Shaping a nanobody against an archaeal SprT-like protein

The target is an SprT-like domain-containing protein, or possibly one domain of it, from a Candidatus Poseidoniales archaeon.

Target sequence: MPRPTPAQHEALLRLREHVVSHMNDLGMLGPGNQELLFNTPLGVLRKNATQRHGVTRWKRHQEGLELLTVDLHPRLLTEEWTDYGTFVMFHEFIHALGWRAHDAEFRSLEARWPNKQAVSQGPLFTNTLRLEQAKWIWYCPSCEGKFPRKRRANGRFQCRGCKVNLLDMPRSSSR

The binder is a 113-residue nanobody, starting from: QVQLQESGGGLVQPGGSLRLSCAASGTIRGLNAAGWYRQAPGKERELVASILSETYTKYAESVEGRFTISRDNVKNTLYLQMNSLKPEDTAMYYCRDKLYDSWGQGTQVTVSS

Backbone model:
Amino acid sequence: MPRPTPAQHEALLRLREHVVSHMNDLGMLGPGNQELLFNTPLGVLRKNATQRHGVTRWKRHQEGLELLTVDLHPRLLTEEWTDYGTFVMFHEFIHALGWRAHDAEFRSLEARWPNKQAVSQGPLFTNTLRLEQAKWIWYCPSCEGKFPRKRRANGRFQCRGCKVNLLDMPRSSSR
Amino acid sequence: QVQLQESGGGLVQPGGSLRLSCAASGTIRGLNAAGWYRQAPGKERELVASILSETYTKYAESVEGRFTISRDNVKNTLYLQMNSLKPEDTAMYYCRDKLYDSWGQGTQVTVSS
């Protein structure tokens, strides 16, 4: 588990203040749950993660579960992603309040988040991570499609629309 | 592990009231996210009410205004106050802890004239 830098930790604290403020405005918190969220340790994911943007971590005991930390992808802690990062922390804080599954009730709570544009940024964030971590671009010479990947295609894959073999381009030459 | 025990069900006439209780044991942090569900014969289990915090609750449309979910964190007990009961409220009522995904054994509520 990587530790946040001082700058990352300060950004996490600012996101928490915004999230707790919004959750209070939504009527989601009493004093006990507000204290719980403010006492929850905040951390960061490994920077090479792509599939998870935030995680709520639990330790299992014989007597039950203990909330350990809420971790966010460190790329969310930049000005570009502040609105989406705030939503990601809101999502994780619903888990921290004991709502573990993404059932219809969870989605109903999640849908109360006021910034709908931020909610929609998940796919864009994933694509940003994939592009930043890609070493190769699989290029279609027919439609000029570009598909960021960690590995070479080596002639083994075709463009779905064009049915031509994809060419390997190093990421730095794909501009 | 959390153990959940429902009580307070029974037979009641339409317009009557019941208060269901769900006692939780073996949990470190009590019931923070929890709910009441019900299942009538031949139907799927459905949400009746859920509670996220002392001030945030959600109700099925069919029971809103008539039922009140609450909890006592000292006693680790979840409650459902059911007023103005109707025959269509007849069902087995279950409590659920959402963190542990644990269910109680259920308590029968029967509303009949």
């Amino acid at each position: 588990m990587p530790r946040p830098t001082p700058a990352q930790h300060e950004a996490l604290l600012r996101l928490r203040e915004h999230v707790v403020s919004h959750m209070n405005d939504l009527g989601m918190l009493g004093p006990g749950n507000q204290e719980l969220l403010f006492n929850t340790p905040l951390g960061v994911l490994r920077k090479n993660a792509t599939q998870r943007h935030g995680v709520t971590r639990w330790k299992r005991h014989q007597e039950g579960l203990e909330l350990l930390t809420v971790d966010l992808h460190p790329r969310l802690l930049t000005e570009e992603w502040t609105d989406y990062g705030t939503f990601v922390m809101f999502h994780e804080f619903i888990h921290a309040l004991g709502w573990r599954a993404h059932d219809a009730e969870f989605r109903s709570l999640e849908a109360r988040w006021p910034n709908k544009q931020a909610v929609s940024q998940g796919p864009l964030f994933t694509n940003t991570l994939r592009l930043e971590q890609a070493k190769w671009i699989w290029y279609c010479p027919s439609c000029e499609g570009k598909f960021p990947r960690k590995r070479r295609a080596n002639g083994r894959f075709q463009c779905r629309g064009c049915k031509v073999n994809l060419l390997d381009m190093p990421r730095s030459s794909s501009r | 592990q959390v153990q959940l025990q429902e009580s307070g069900g029974g037979l009641v006439q339409p317009g009557g009231s019941l208060r269901l209780s769900c006692a939780a044991s073996g949990t470190i942090r009590g019931l923070n996210a929890a709910g009441w569900y019900r299942q009538a014969p031949g139907k799927e289990r459905e949400l009746v009410a859920s509670i996220l915090s002392e001030t945030y609750t959600k109700y099925a449309e069919s029971v809103e205004g008539r039922f009140t979910i609450s909890r006592d964190n000292v006693k680790n007990t979840l409650y459902l106050q059911m007023n103005s009961l109707k025959p269509e409220d007849t069902a087995m009522y279950y409590c659920r802890d959402k963190l542990y995904d644990s269910w109680g054994q259920g308590t029968q509520v029967t509303v009949s004239s």

Numbering runs sequentially along each chain rather than following an antibody scheme. The target's site spans residues G27 to L36, a strand and loop from W58 to L65, and a stretch from A96 to R112. All structures and binding effects here are computed, not measured. Each trial modifies the best design so far and is compared with it.

Q: In trial 1, does S50->I push the binder's affinity up or down?

A: Up, by a large predicted margin, and the mutation is kept. In CDR2, serine only grazes target W99 and E105, while isoleucine rests against both. The larger hydrophobic side chain probably fills spare room, outweighing two contacts lost by binder L52.

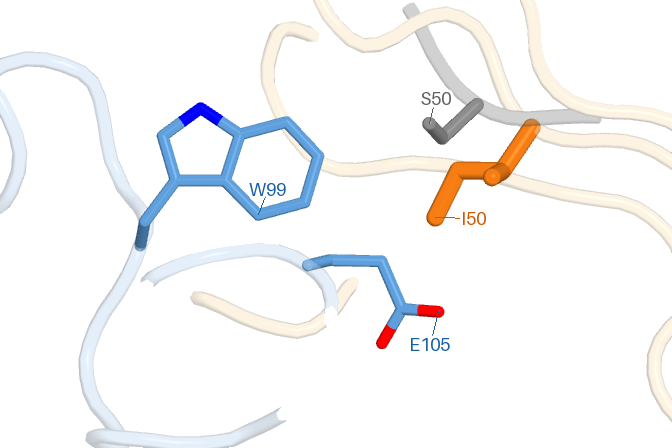
S50->I beside target W99 and E105, with the old side chain gray, the new one orange and target residues blue. The close-ups each come from a single predicted structure, whose polar contacts are dashed; the text follows the consensus of the predictions, so the two can differ.

Q: Is it true that trial 2, R29->F/K98->R, would leave binding unaffected?

A: No, predicted binding drops sharply, and no reliable pose emerges. Binder R29 in CDR1 had touched target L36 and W58. Binder K98 in CDR3 had lain against target W99 and formed salt bridges with D103 and E105. Either mutation could be responsible.

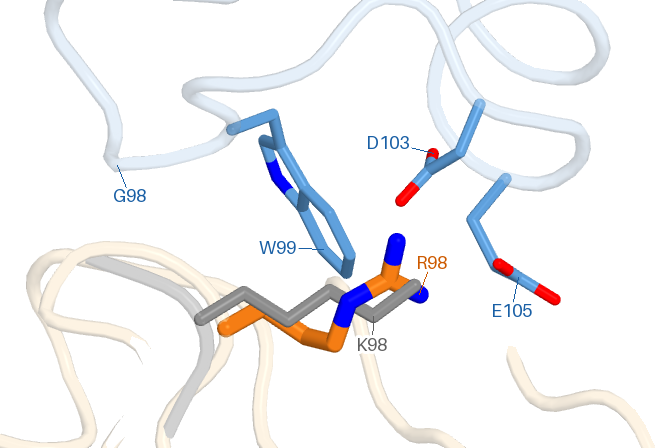
K98->R laid onto the earlier design's pose, near target G98, W99, D103 and E105.

Q: Rate trial 3, L99->T/Y100->E: helps, hurts, or neutral?

A: It helps in the prediction, and both CDR3 mutations are kept. Threonine gives up leucine's contact with target L65 but adds a hydrogen bond to the target G98 backbone. Glutamate touches target L65, as tyrosine did, and adds a salt bridge with R60. Both new polar contacts may contribute.

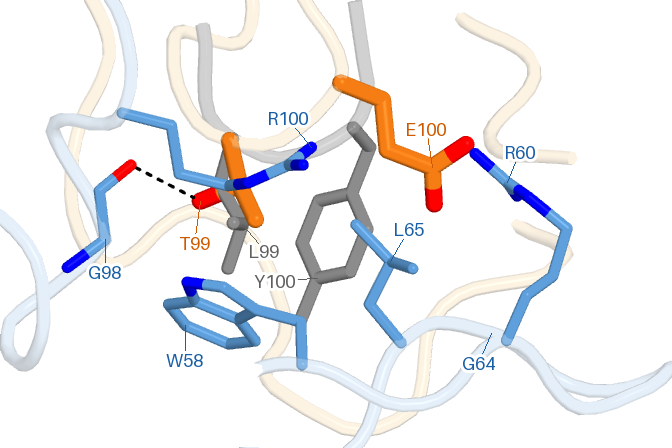
L99->T/Y100->E among target W58, R60, G64, L65, G98 and R100.

Q: Is the binder improved by trial 4, I28->T/N32->L/L52->I/S53->T?

A: Computationally it appears so, and all four carry forward. In CDR1, T28 gives up most of isoleucine's contacts, while L32 trades asparagine's hydrogen bonds for packing against target L36, L97 and G98.

In CDR2, I52 leaves target M28 and L97, stays on W99 with a new backbone hydrogen bond, and reaches E105 and L109. Binder T53 replaces glancing contacts with a hydrogen bond to the target M28 backbone and packing on L109. Better hydrophobic fit may explain the gain, but no single mutation can be credited.

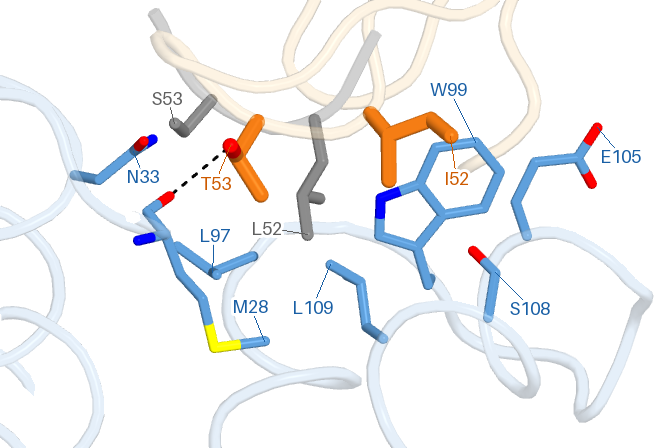
L52->I/S53->T near target M28, N33, L97, W99, E105, S108 and L109.

Q: In trial 5, which way does L32->R move affinity?

A: Steeply down in the model, so leucine stays. Arginine hydrogen-bonds to target N33 but loses the packing against L36, L97 and G98, and three hydrogen bonds elsewhere disappear. This greasy patch seems poorly suited to a charge.

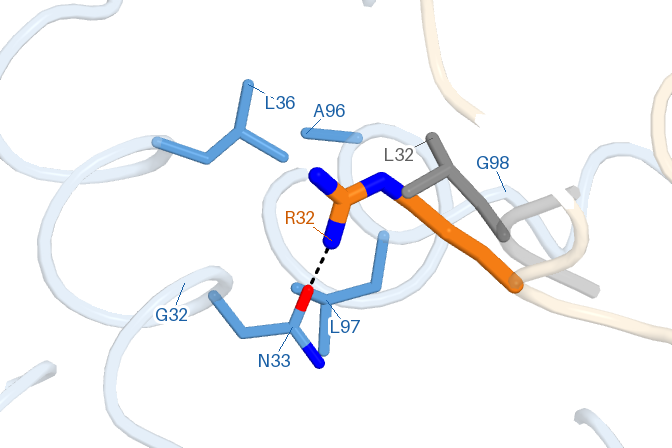
L32->R near target G32, N33, L36, A96, L97 and G98.

Q: Would trial 6, T28->Q, leave binding unaffected?

A: Yes, predicted binding is essentially unchanged, and threonine stays. Threonine merely brushes target E66, whereas glutamine touches and hydrogen-bonds to E63. That bond may be worth little more than the bonds to water it replaces.

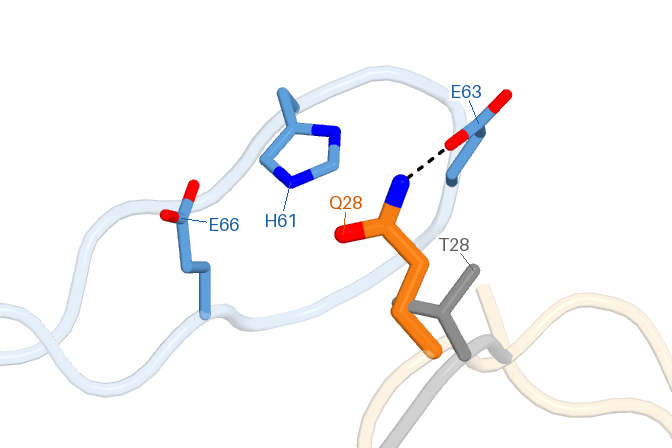
T28->Q near target H61, E63 and E66.

Q: Does trial 7, Y56->R, help, hurt, or make no difference?

A: It is predicted to hurt and is dropped. This CDR2 tyrosine lies against target L109 and R112. Arginine loses L109 and brings its positive charge close to R112, so lost packing and repulsion probably both count.

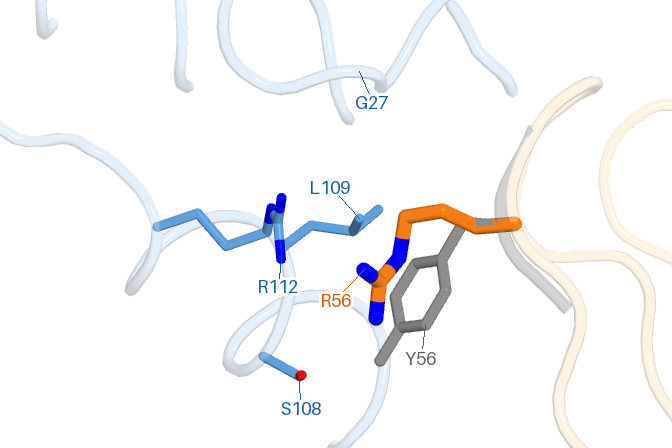
Y56->R near target G27, S108, L109 and R112.

Q: Is the binder improved by trial 8, E54->S?

A: It appears not; modelled binding worsens greatly. This CDR2 glutamate sits against target G30, G32 and N33, hydrogen-bonding to the backbone of the last two. Serine holds no lasting contact, and binder R29 and L32 lose contacts too. The glutamate, which stays, seems to anchor this region.

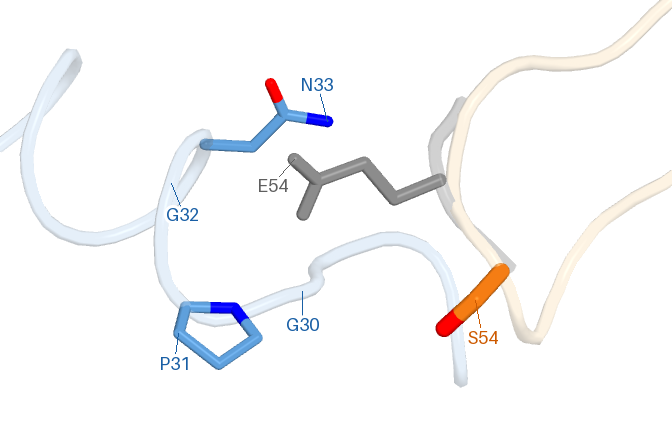
E54->S beside target G30, P31, G32 and N33.

Q: In trial 9, does I52->L/T55->I send affinity up or down?

A: Down, by the prediction, and neither is kept. Leucine retains target W99 and E105 but misses L109. At binder position 55, also in CDR2, isoleucine still touches target M28 and L29 but lacks threonine's hydroxyl, and the hydrogen bonds to the G27 and M28 backbone vanish. Either loss could matter.

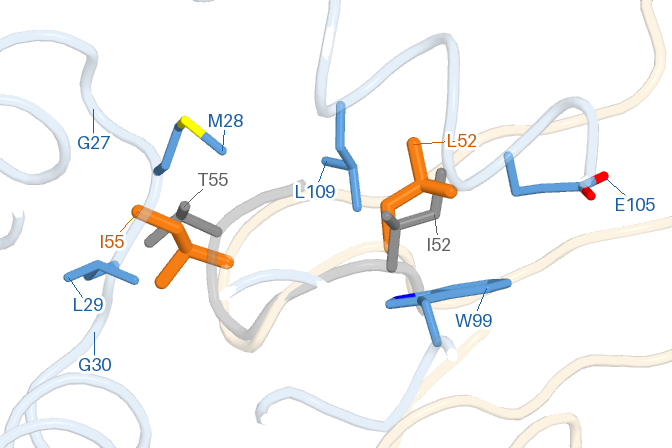
I52->L/T55->I near target G27, M28, L29, G30, W99, E105 and L109.

Q: Is it true that trial 10, I52->R, would leave binding as it is?

A: No, computed binding falls a long way, so isoleucine stays. Arginine gains a salt bridge with target E105 and a hydrogen bond to S108, but gives up packing on W99 and L109. Neighboring binder residues 53 to 55 each lose a contact. The new polar links apparently cannot replace a snug hydrophobic fit.

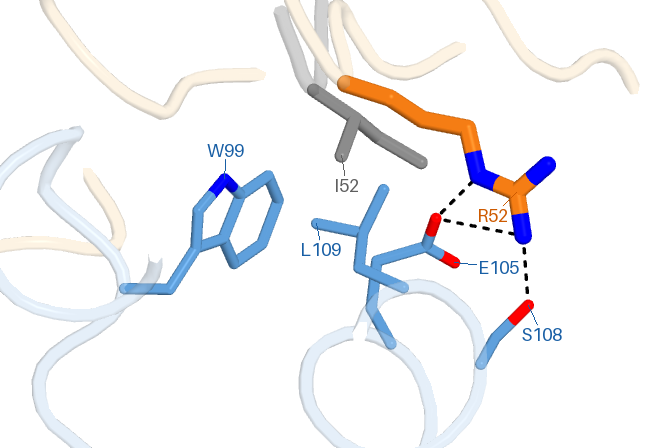
I52->R among target W99, E105, S108 and L109.

Q: Rate trial 11, Y56->V: helps, hurts, or neutral?

A: It is predicted to help, and valine carries forward. Like tyrosine, it rests on target L109 and R112, so the ring seems dispensable. Binder E100 loses a hydrogen bond to the target L65 backbone, and the contacts do not explain the gain.

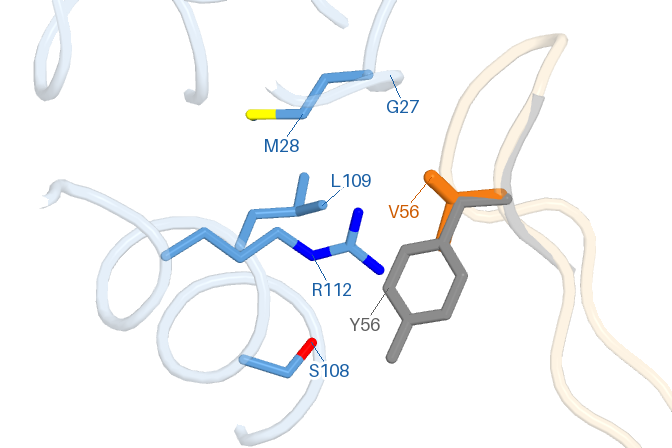
Y56->V near target G27, M28, S108, L109 and R112.

Q: Does trial 12, R29->E/L32->E, improve the binder?

A: It appears not; predicted binding is far weaker, with no dependable pose. Binder R29 had hydrogen-bonded to the target L65 backbone, and binder L32 had covered target L36, L97 and G98. A charge on that patch is again a plausible problem, though the charge reversal at position 29 could also be to blame.

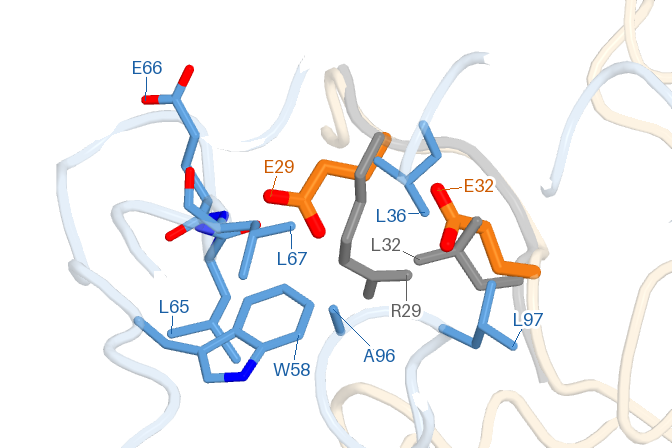
R29->E/L32->E laid onto the earlier design's pose, near target L36, W58, L65, E66, L67, A96 and L97.

Q: In trial 13, does E54->Q raise or lower affinity?

A: It lowers predicted affinity heavily and is discarded. Glutamine is close to glutamate in size, yet keeps no stable hold on target G30, G32 or N33. Binder L32, I50 and I52 also each lose a contact. Together with the serine result, this suggests the carboxylate itself matters, probably accepting hydrogen bonds from backbone NH groups at the start of a target helix.

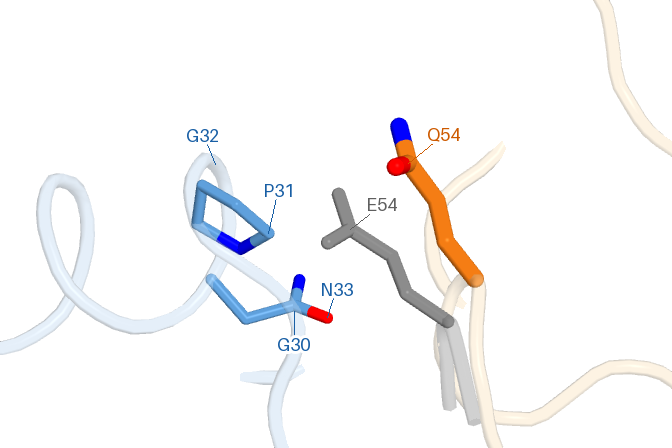
E54->Q beside target G30, P31, G32 and N33.

Q: Would trial 14, G26->L, leave binding unaffected?

A: Yes, essentially so in the model, and glycine stays. Both residues only skim target E63 and G64, so this CDR1 position seems too peripheral for extra bulk to matter.

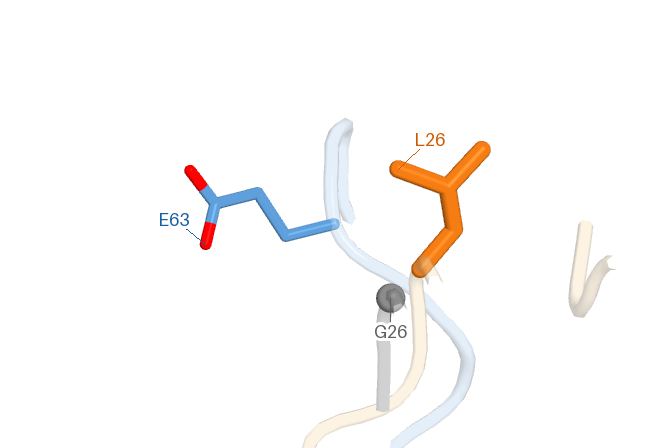
G26->L near target E63.

Q: Is trial 15, L32->M, helpful, harmful, or neutral?

A: Neutral, as computed, and leucine stays. Methionine keeps target L97 and G98 and exchanges L36 for W58. The patch appears to accept either hydrophobic shape.

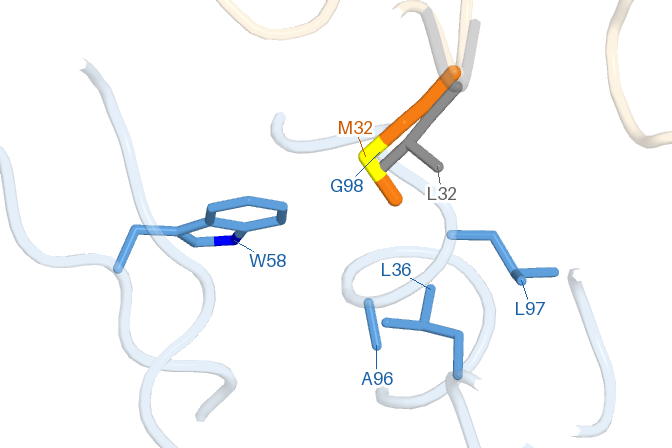
L32->M near target L36, W58, A96, L97 and G98.

Q: Is the binder improved by trial 16, T55->S?

A: It appears not; predicted binding hardly changes, and threonine stays. Threonine hydrogen-bonds to the backbone of target G27, M28 and L29, and serine to that of L29 and G30. Both rest against L29, so the hydroxyl probably matters more than the methyl group.

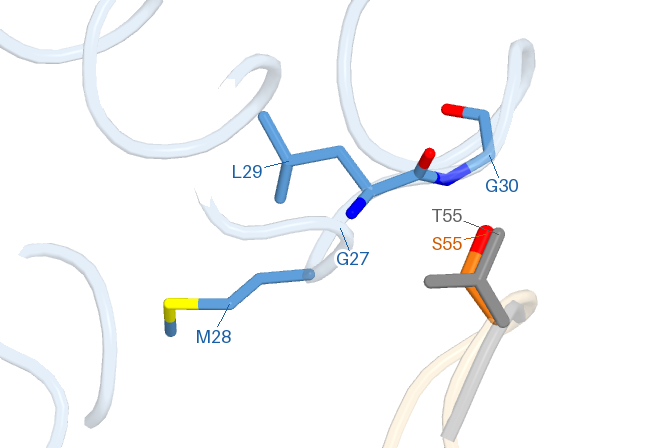
T55->S beside target G27, M28, L29 and G30.

The best design overall comes from trial 11 and carries I28->T/N32->L/S50->I/L52->I/S53->T/Y56->V/L99->T/Y100->E. It has a confidently modelled interface and is predicted to bind far better than the start.

Final sequence: QVQLQESGGGLVQPGGSLRLSCAASGTTRGLLAAGWYRQAPGKERELVAIIITETVTKYAESVEGRFTISRDNVKNTLYLQMNSLKPEDTAMYYCRDKTEDSWGQGTQVTVSS

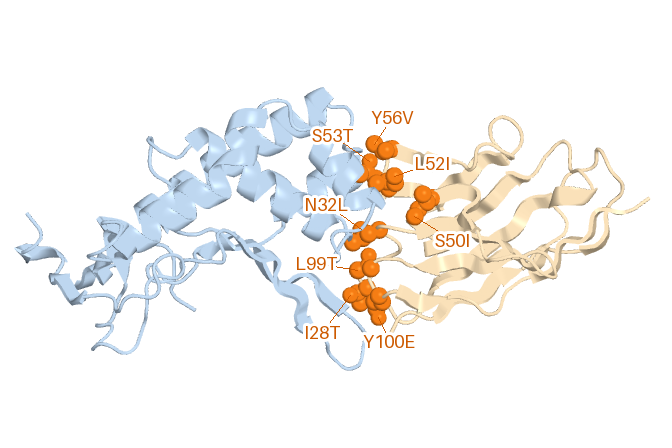
The final complex, with the target pale blue, the binder pale orange and side chains that differ from the start as orange spheres.

For this target, the predictions favor a hydrophobic core made largely by CDR2. Isoleucines at binder positions 50 and 52 cover target W99, and valine at 56 joins I52 on target L109. Binder position 32 suits leucine or methionine against target L97 and G98.

Around that core, they favor polar groups that meet the target's backbone: glutamate at binder position 54 for target G32 and N33, and threonine or serine at 55 for the G27 to G30 loop. The best design also uses binder R29, T53 and T99 for bonds to the target backbone, K98 for target D103 and E105, and E100 for target R60, though none of these is tested alone.

The predictions argue against arginine at binder positions 32, 52 or 56, and against replacing E54, even with glutamine. The larger side chains tried at binder positions 26 and 28 bring no predicted benefit.